Student: The target is a tetratricopeptide repeat protein: MITEEKKRVLELFAEGRKLYKLMKFAEASERFAAALAIDPSDGPAKVYLDRCDTYVIDPPDEDWDGVFVMKHK

The starting binder is this nanobody: EVQLVESGGGLVQPGGSLTLSCAASGSTSGINLMAWYRQAPGKKRELVAGIYLGVVTKYMDSVKGRFTISRDNAKNSVYLQMNSLRAEDTAVYYCAALKASGGNKLYWGQGTLVTVSS

Here is the predicted structure of the unmutated complex.
Amino acid sequence: MITEEKKRVLELFAEGRKLYKLMKFAEASERFAAALAIDPSDGPAKVYLDRCDTYVIDPPDEDWDGVFVMKHK
Amino acid sequence: EVQLVESGGGLVQPGGSLTLSCAASGSTSGINLMAWYRQAPGKKRELVAGIYLGVVTKYMDSVKGRFTISRDNAKNSVYLQMNSLRAEDTAVYYCAALKASGGNKLYWGQGTLVTVSS
């Protein structure tokens, strides 16, 4: 069973991933952060928000293929 | 245009506490995500804590349980309560605000120095 809140989290995550692949990291981060505001335990949204935090400061090259390179723990 | 002003830095002994403040002014509509970063001498700037509106989104591992980020949404002000300070926390602390409309626009303050030393 998917709750109304979980459905919203999944929708926000999907929107965030679209924006992420377009390298719109600020907009993507707002989607992932909004998902975490509804469900703070959502692991996938937390991972992507962490990636956005990295890429906003240190963006990938313009030829980036969408694969995150883990640079911190 | 957004201006961020940090305050509250200073010299403190190990085990001590400081509260950092950051006030945002100017065109602050559309700023939902705010954060504290820090930069120690010779190191890259790193995220310390983030907050979305009023919900904490992240703490770096080394500060969990010691630092608390909070936000006054009415004022677009963000705070960092730092307890149990260690020498490794010595850095210039920067407030950051993310304004997503119209692209990836990240605003920075000038920074406030925190020195943890005997």
């Amino acid at each position: 069973m998917i709750t109304e809140e979980k459905k919203r989290v999944l929708e926000l995550f999907a929107e965030g991933r679209k924006l992420y692949k377009l390298m719109k990291f600020a907009e993507a981060s707002e989607r992932f952060a909004a998902a975490l505001a509804i469900d703070p335990s959502d692991g996938p949204a937390k991972v992507y928000l962490d990636r956005c935090d990295t890429y906003v400061i240190d963006p990938p090259d313009e030829d980036w293929d969408g694969v995150f390179v883990m640079k911190h723990k | 245009e957004v201006q961020l002003v940090e305050s509250g830095g200073g010299l403190v002994q190990p085990g001590g506490s400081l509260t950092l403040s950051c006030a945002a002014s100017g065109s602050t509509s559309g700023i939902n995500l705010m954060a504290w970063y820090r930069q120690a001498p010779g190191k890259k700037r790193e995220l310390v804590a983030g907050i979305y509106l009023g919900v904490v989104t992240k703490y770096m591992d080394s500060v969990k349980g010691r630092f608390t980020i909070s936000r006054d949404n009415a004022k677009n002000s963000v705070y960092l309560q730092m307890n149990s300070l260690r020498a490794e926390d010595t850095a210039v602390y920067y407030c950051a605000a993310l304004k997503a409309s119209g692209g990836n626009k990240l605003y920075w303050g000038q920074g406030t120095l925190v020195t943890v030393s005997s």

Tutor: The structures and binding changes alike are a model's predictions for each variant, not measurements.

Student: Numbering the nanobody sequentially, what does N32L in CDR1 do?

Tutor: It is predicted to impair binding. N32 only grazes target E30, and with leucine the binder cannot be placed reliably. So faint a contact does not explain the loss.

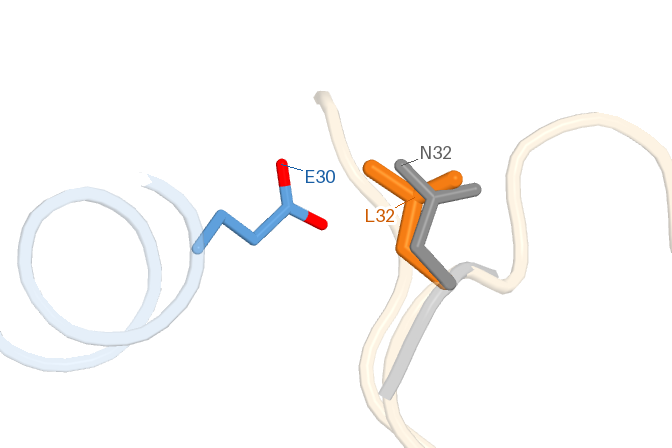
N32L laid onto the starting pose near target E30, with the old side chain gray, the new one orange and target residues blue. These views use one predicted model apiece and draw its polar contacts as dashes; the text goes by what most predictions agree on, which may be fewer bonds.

Student: What about L98E in CDR3?

Tutor: It is a poorer predicted binder. L98 rests against target A26, while the variant has no dependable pose. A charged group probably suits that small nonpolar surface badly.

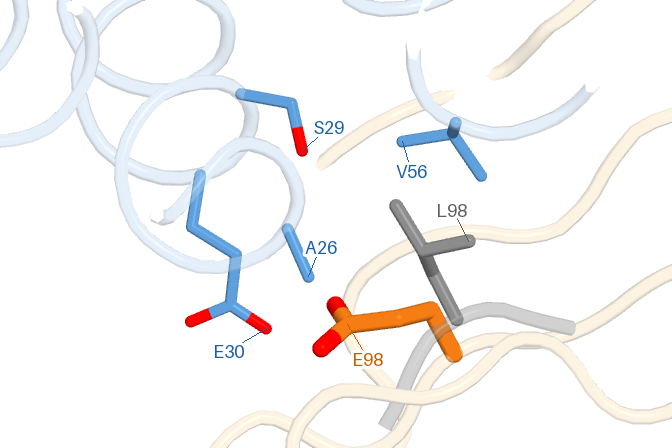
L98E overlaid on the starting pose, with target A26, S29, E30 and V56.

Student: And Y52M in CDR2?

Tutor: It underperforms in silico. The tyrosine lies along a target helix, covering E30, A33, A34 and A37. Methionine leaves the docking uncertain, perhaps because a flexible chain cannot replace a broad ring over these alanines.

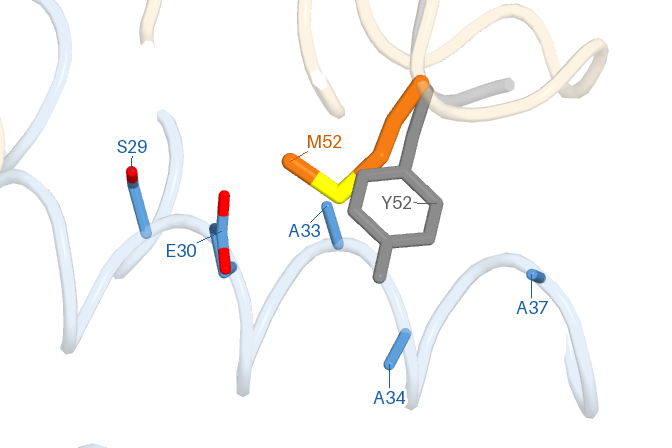
Y52M overlaid on the starting pose, with target E30, A33, A34 and A37.

Student: How does A100R in CDR3 fare?

Tutor: It is predicted to bind more weakly. A100 just brushes target E30. Arginine could in principle pair with that acid, but no reliable complex emerges; its bulk may be the obstacle.

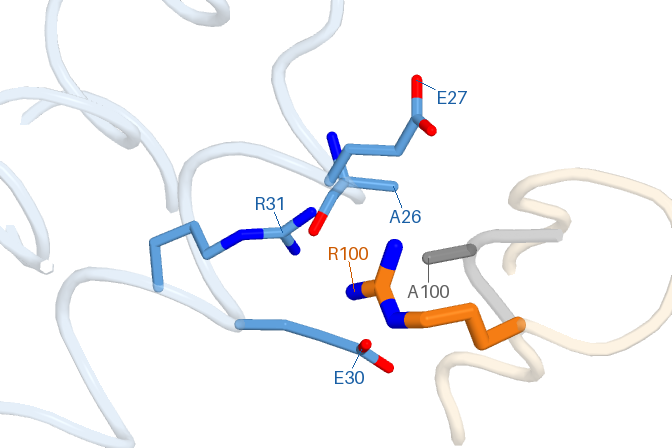
A100R overlaid on the starting pose, with target E27, E30 and R31.

Student: What happens with L33F in CDR1?

Tutor: The substitution is predicted to be damaging. L33 sits against target S29, and with phenylalanine the binding mode is unclear. A rigid ring may fit poorly there.

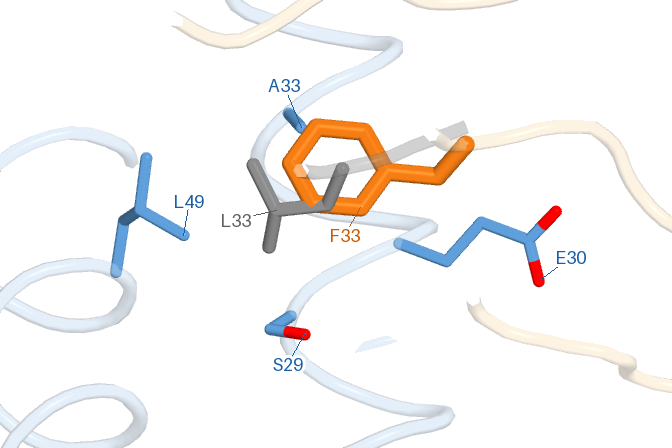
L33F with target S29, E30, A33 and L49.

Student: And K58L in CDR2?

Tutor: It is predicted to impair binding. K58 lies against target D50 and forms a salt bridge with it. Leucine cannot pair with the acid, which may be why the variant lacks a convincing pose.

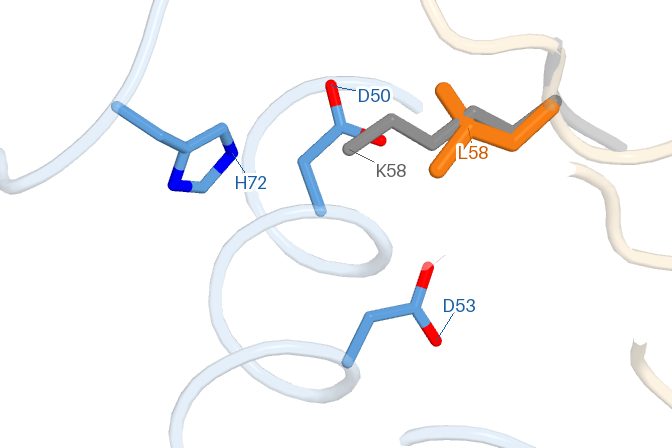
K58L overlaid on the starting pose, with target D50 and D53.

Student: What does Y52K do?

Tutor: It gives a poorer predicted binder, with no trustworthy placement. Lysine might complement target E30, but it presumably cannot cover A33, A34 and A37 as the ring does. The starting design remains the reference, our best so far.

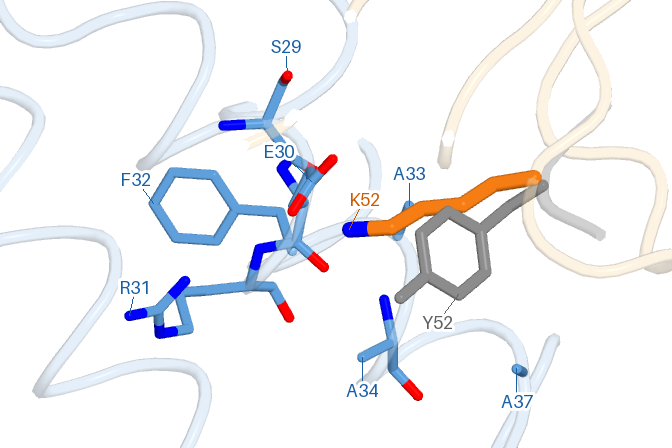
Y52K overlaid on the starting pose, with target E30, A33, A34 and A37.

Student: How about K99P in CDR3?

Tutor: It is predicted to improve binding greatly and becomes the reference. K99 has no lasting target contact, and proline only skims A26, E27 and E30. The new hydrogen bonds lie elsewhere: binder Y52 to target E30, and the backbones of binder A100 and G102 to target R31 and E27, respectively. Binder L98 loses its contact with A26. Proline restricts the backbone, so it may hold the loop in a shape that suits this helix.

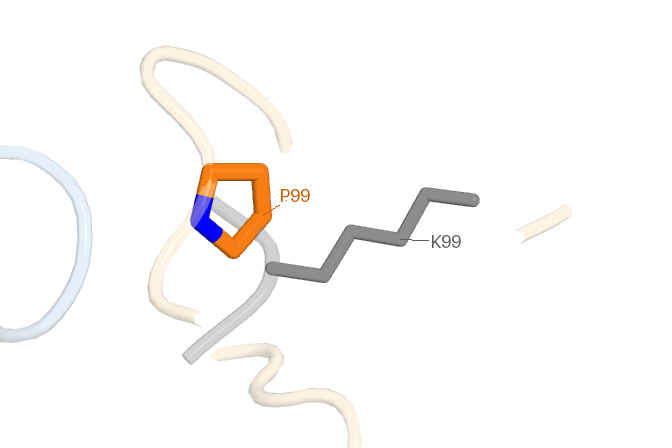
K99P, with no target residue close enough to be drawn.

Student: With P99 in place, what does N32F do?

Tutor: It is predicted to bind far more weakly. N32 now hydrogen-bonds to target E30, whereas phenylalanine finds no stable partner. The pose shifts, and binder L33 comes away from target S29, E30 and A33. In this arrangement, the asparagine may anchor CDR1.

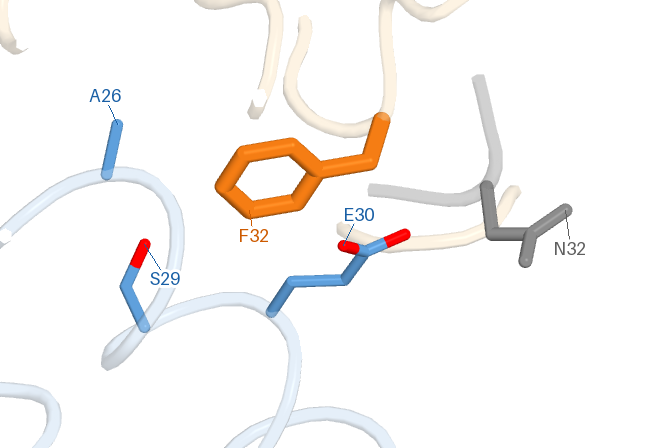
N32F with target A26, S29 and E30.

Student: And L33S?

Tutor: It underperforms the reference in silico. Leucine spans target S29, E30 and A33, while serine reaches only E30. The hydrogen bonds from binder N32 and G102 also go, as does binder R45's contact with target I57. Serine may be too short to support the interface.

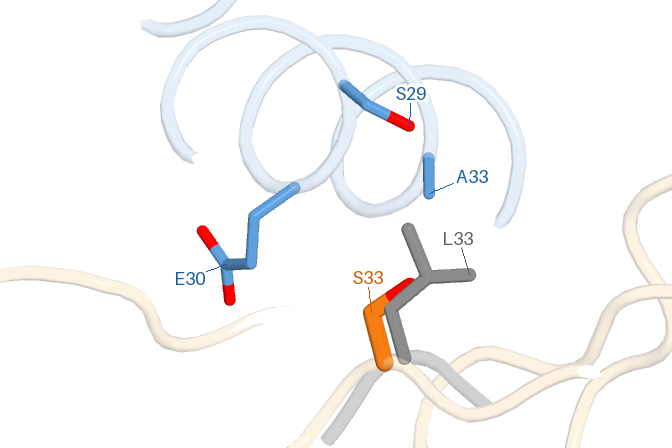
L33S with target S29, E30 and A33.

Student: What comes of N104D in CDR3?

Tutor: It is predicted to be damaging. N104 nestles against target F25 and hydrogen-bonds to the backbone of A26, but aspartate makes only glancing contact with M23, F25 and A26. Losing the amide's hydrogen-bond donor, or adding a charge, could account for that.

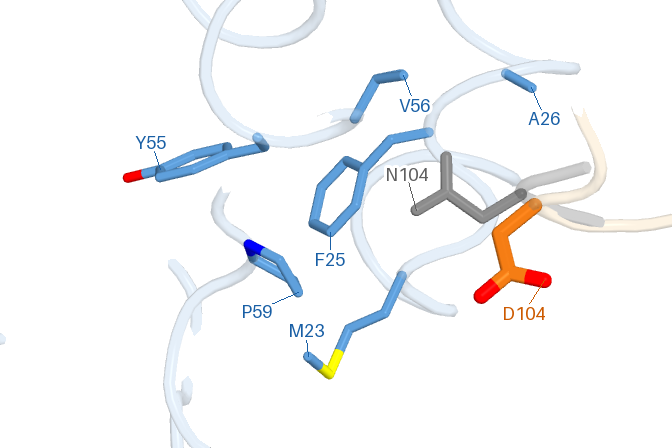
N104D with target M23, F25 and A26.

Student: How does A100S compare?

Tutor: It is predicted to be tolerated, with essentially no change, and the reference keeps alanine. Both residues lean on target E30 and bond to R31 through their backbone, so the hydroxyl seems to add little.

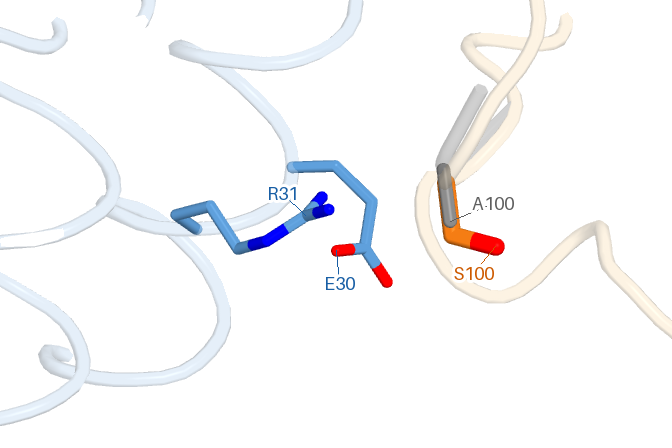
A100S with target E30 and R31.

Student: What about Y52N?

Tutor: It is a far poorer predicted binder. Y52 both hydrogen-bonds to target E30 and covers the helix out to A37. Asparagine yields no reliable pose, suggesting that a small polar group cannot stand in for the ring.

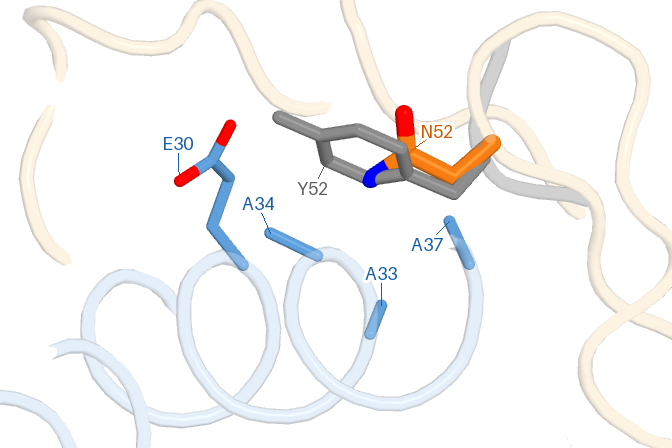
Y52N overlaid on the reference pose, with target E30, A33, A34 and A37.

Student: And the round with L33K?

Tutor: It is predicted to bind more tightly and becomes the reference. Position 33 trades its packing against target S29, E30 and A33 for a salt bridge with D53, and the pose shifts. Binder N32 now hydrogen-bonds to S29 instead of E30, against which it rests, and binder Y52 reaches target L49. Binder K44 loses a salt bridge with target D58, and R45 leaves target I57. The new charge pair plausibly favors this rearrangement.

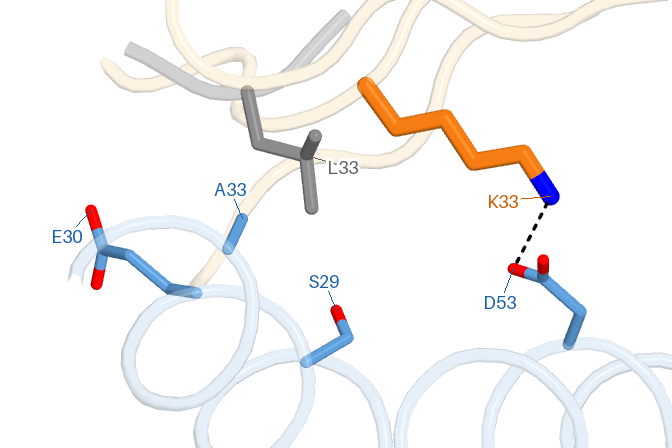
L33K with target S29, E30, A33 and D53.

Student: What does N32F do on top of K99P+L33K?

Tutor: It outperforms the reference in silico and is carried forward. Asparagine's bond to target S29 gives way to a ring lying across A26, S29 and E30. The same substitution is predicted to be very damaging before L33K, so the shifted pose probably gives the ring a surface to settle on.

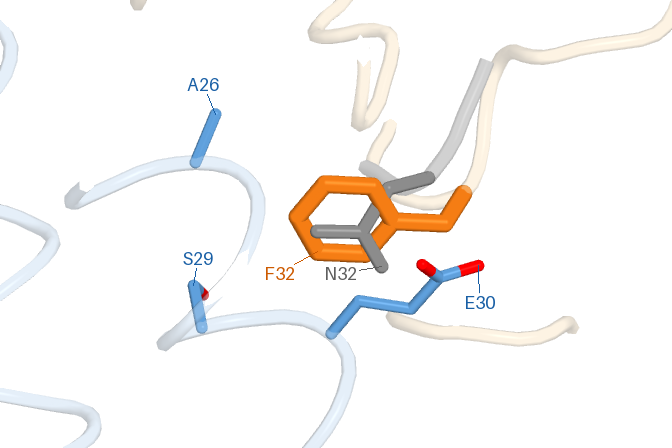
N32F with target A26, S29 and E30.

Student: How does Y52G fare?

Tutor: It is predicted to impair binding severely. Y52 now lies against target A33, L49 and D53, and hydrogen-bonds to D53. Glycine removes the side chain and leaves the complex uncertain, so the tyrosine appears central in this pose too.

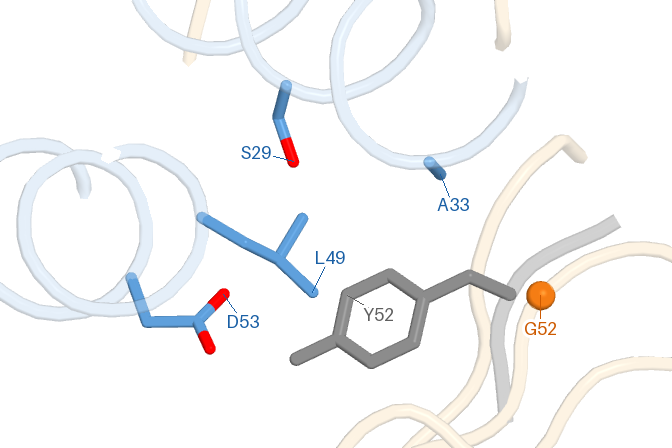
Y52G overlaid on the reference pose, with target A33, L49 and D53.

Student: And A100Y?

Tutor: It is predicted to bind more weakly. Alanine and tyrosine both sit against target E30, so the contacts do not explain the difference. Taken with arginine and serine, it suggests a preference for small residues.

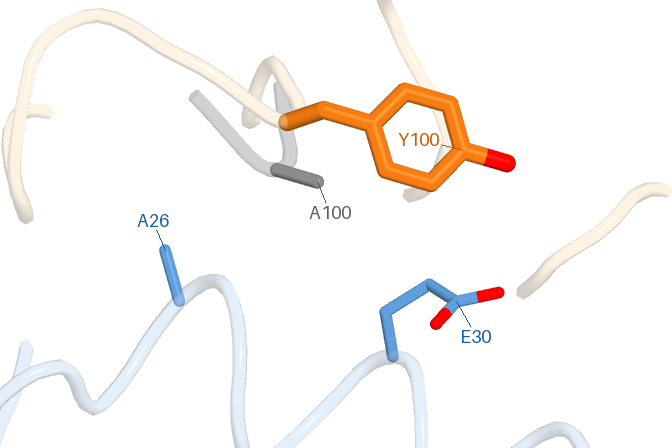
A100Y with target A26 and E30.

Student: Which design is best overall?

Tutor: N32F+L33K+K99P, a far better predicted binder than the start, with a confidently modelled interface: EVQLVESGGGLVQPGGSLTLSCAASGSTSGIFKMAWYRQAPGKKRELVAGIYLGVVTKYMDSVKGRFTISRDNAKNSVYLQMNSLRAEDTAVYYCAALPASGGNKLYWGQGTLVTVSS

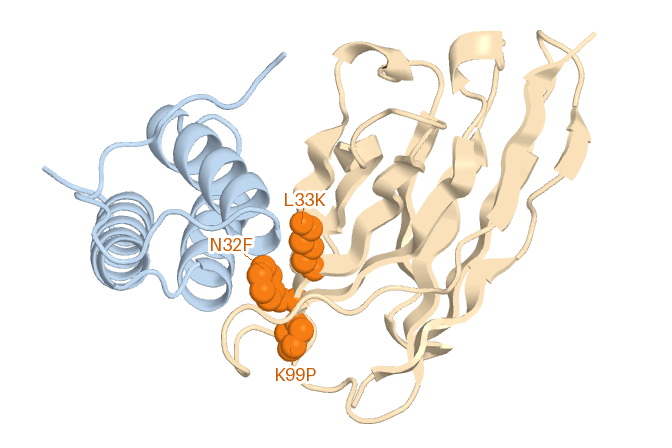
The final complex, with the target pale blue, the binder pale orange and the side chains of N32F+L33K+K99P as orange spheres.

Student: So what does this target want from a binder?

Tutor: The predictions favor lysines facing the target's acids, with binder K33 pairing with D53 and K58 with D50 and D53. They favor tyrosine at 52, an amide at 104 to bond with the target backbone at M23, F25 and A26, and proline at 99, probably for loop shape. Phenylalanine at 32 is favored only with K33 present.

Nonpolar packing completes the modelled interface. Binder L53 and V56 cover target A33, A34, L36 and A37, and binder L98 meets target A26 and V56. Binder Y37, L106 and W108 gather around target I57. Of these, only L98 is probed by a substitution.

The predictions disfavor replacing Y52, removing the charge at 58, acids at 98 or 104, bulk at 100, and serine or phenylalanine at 33. With leucine still at 33, they also disfavor hydrophobic replacements for N32.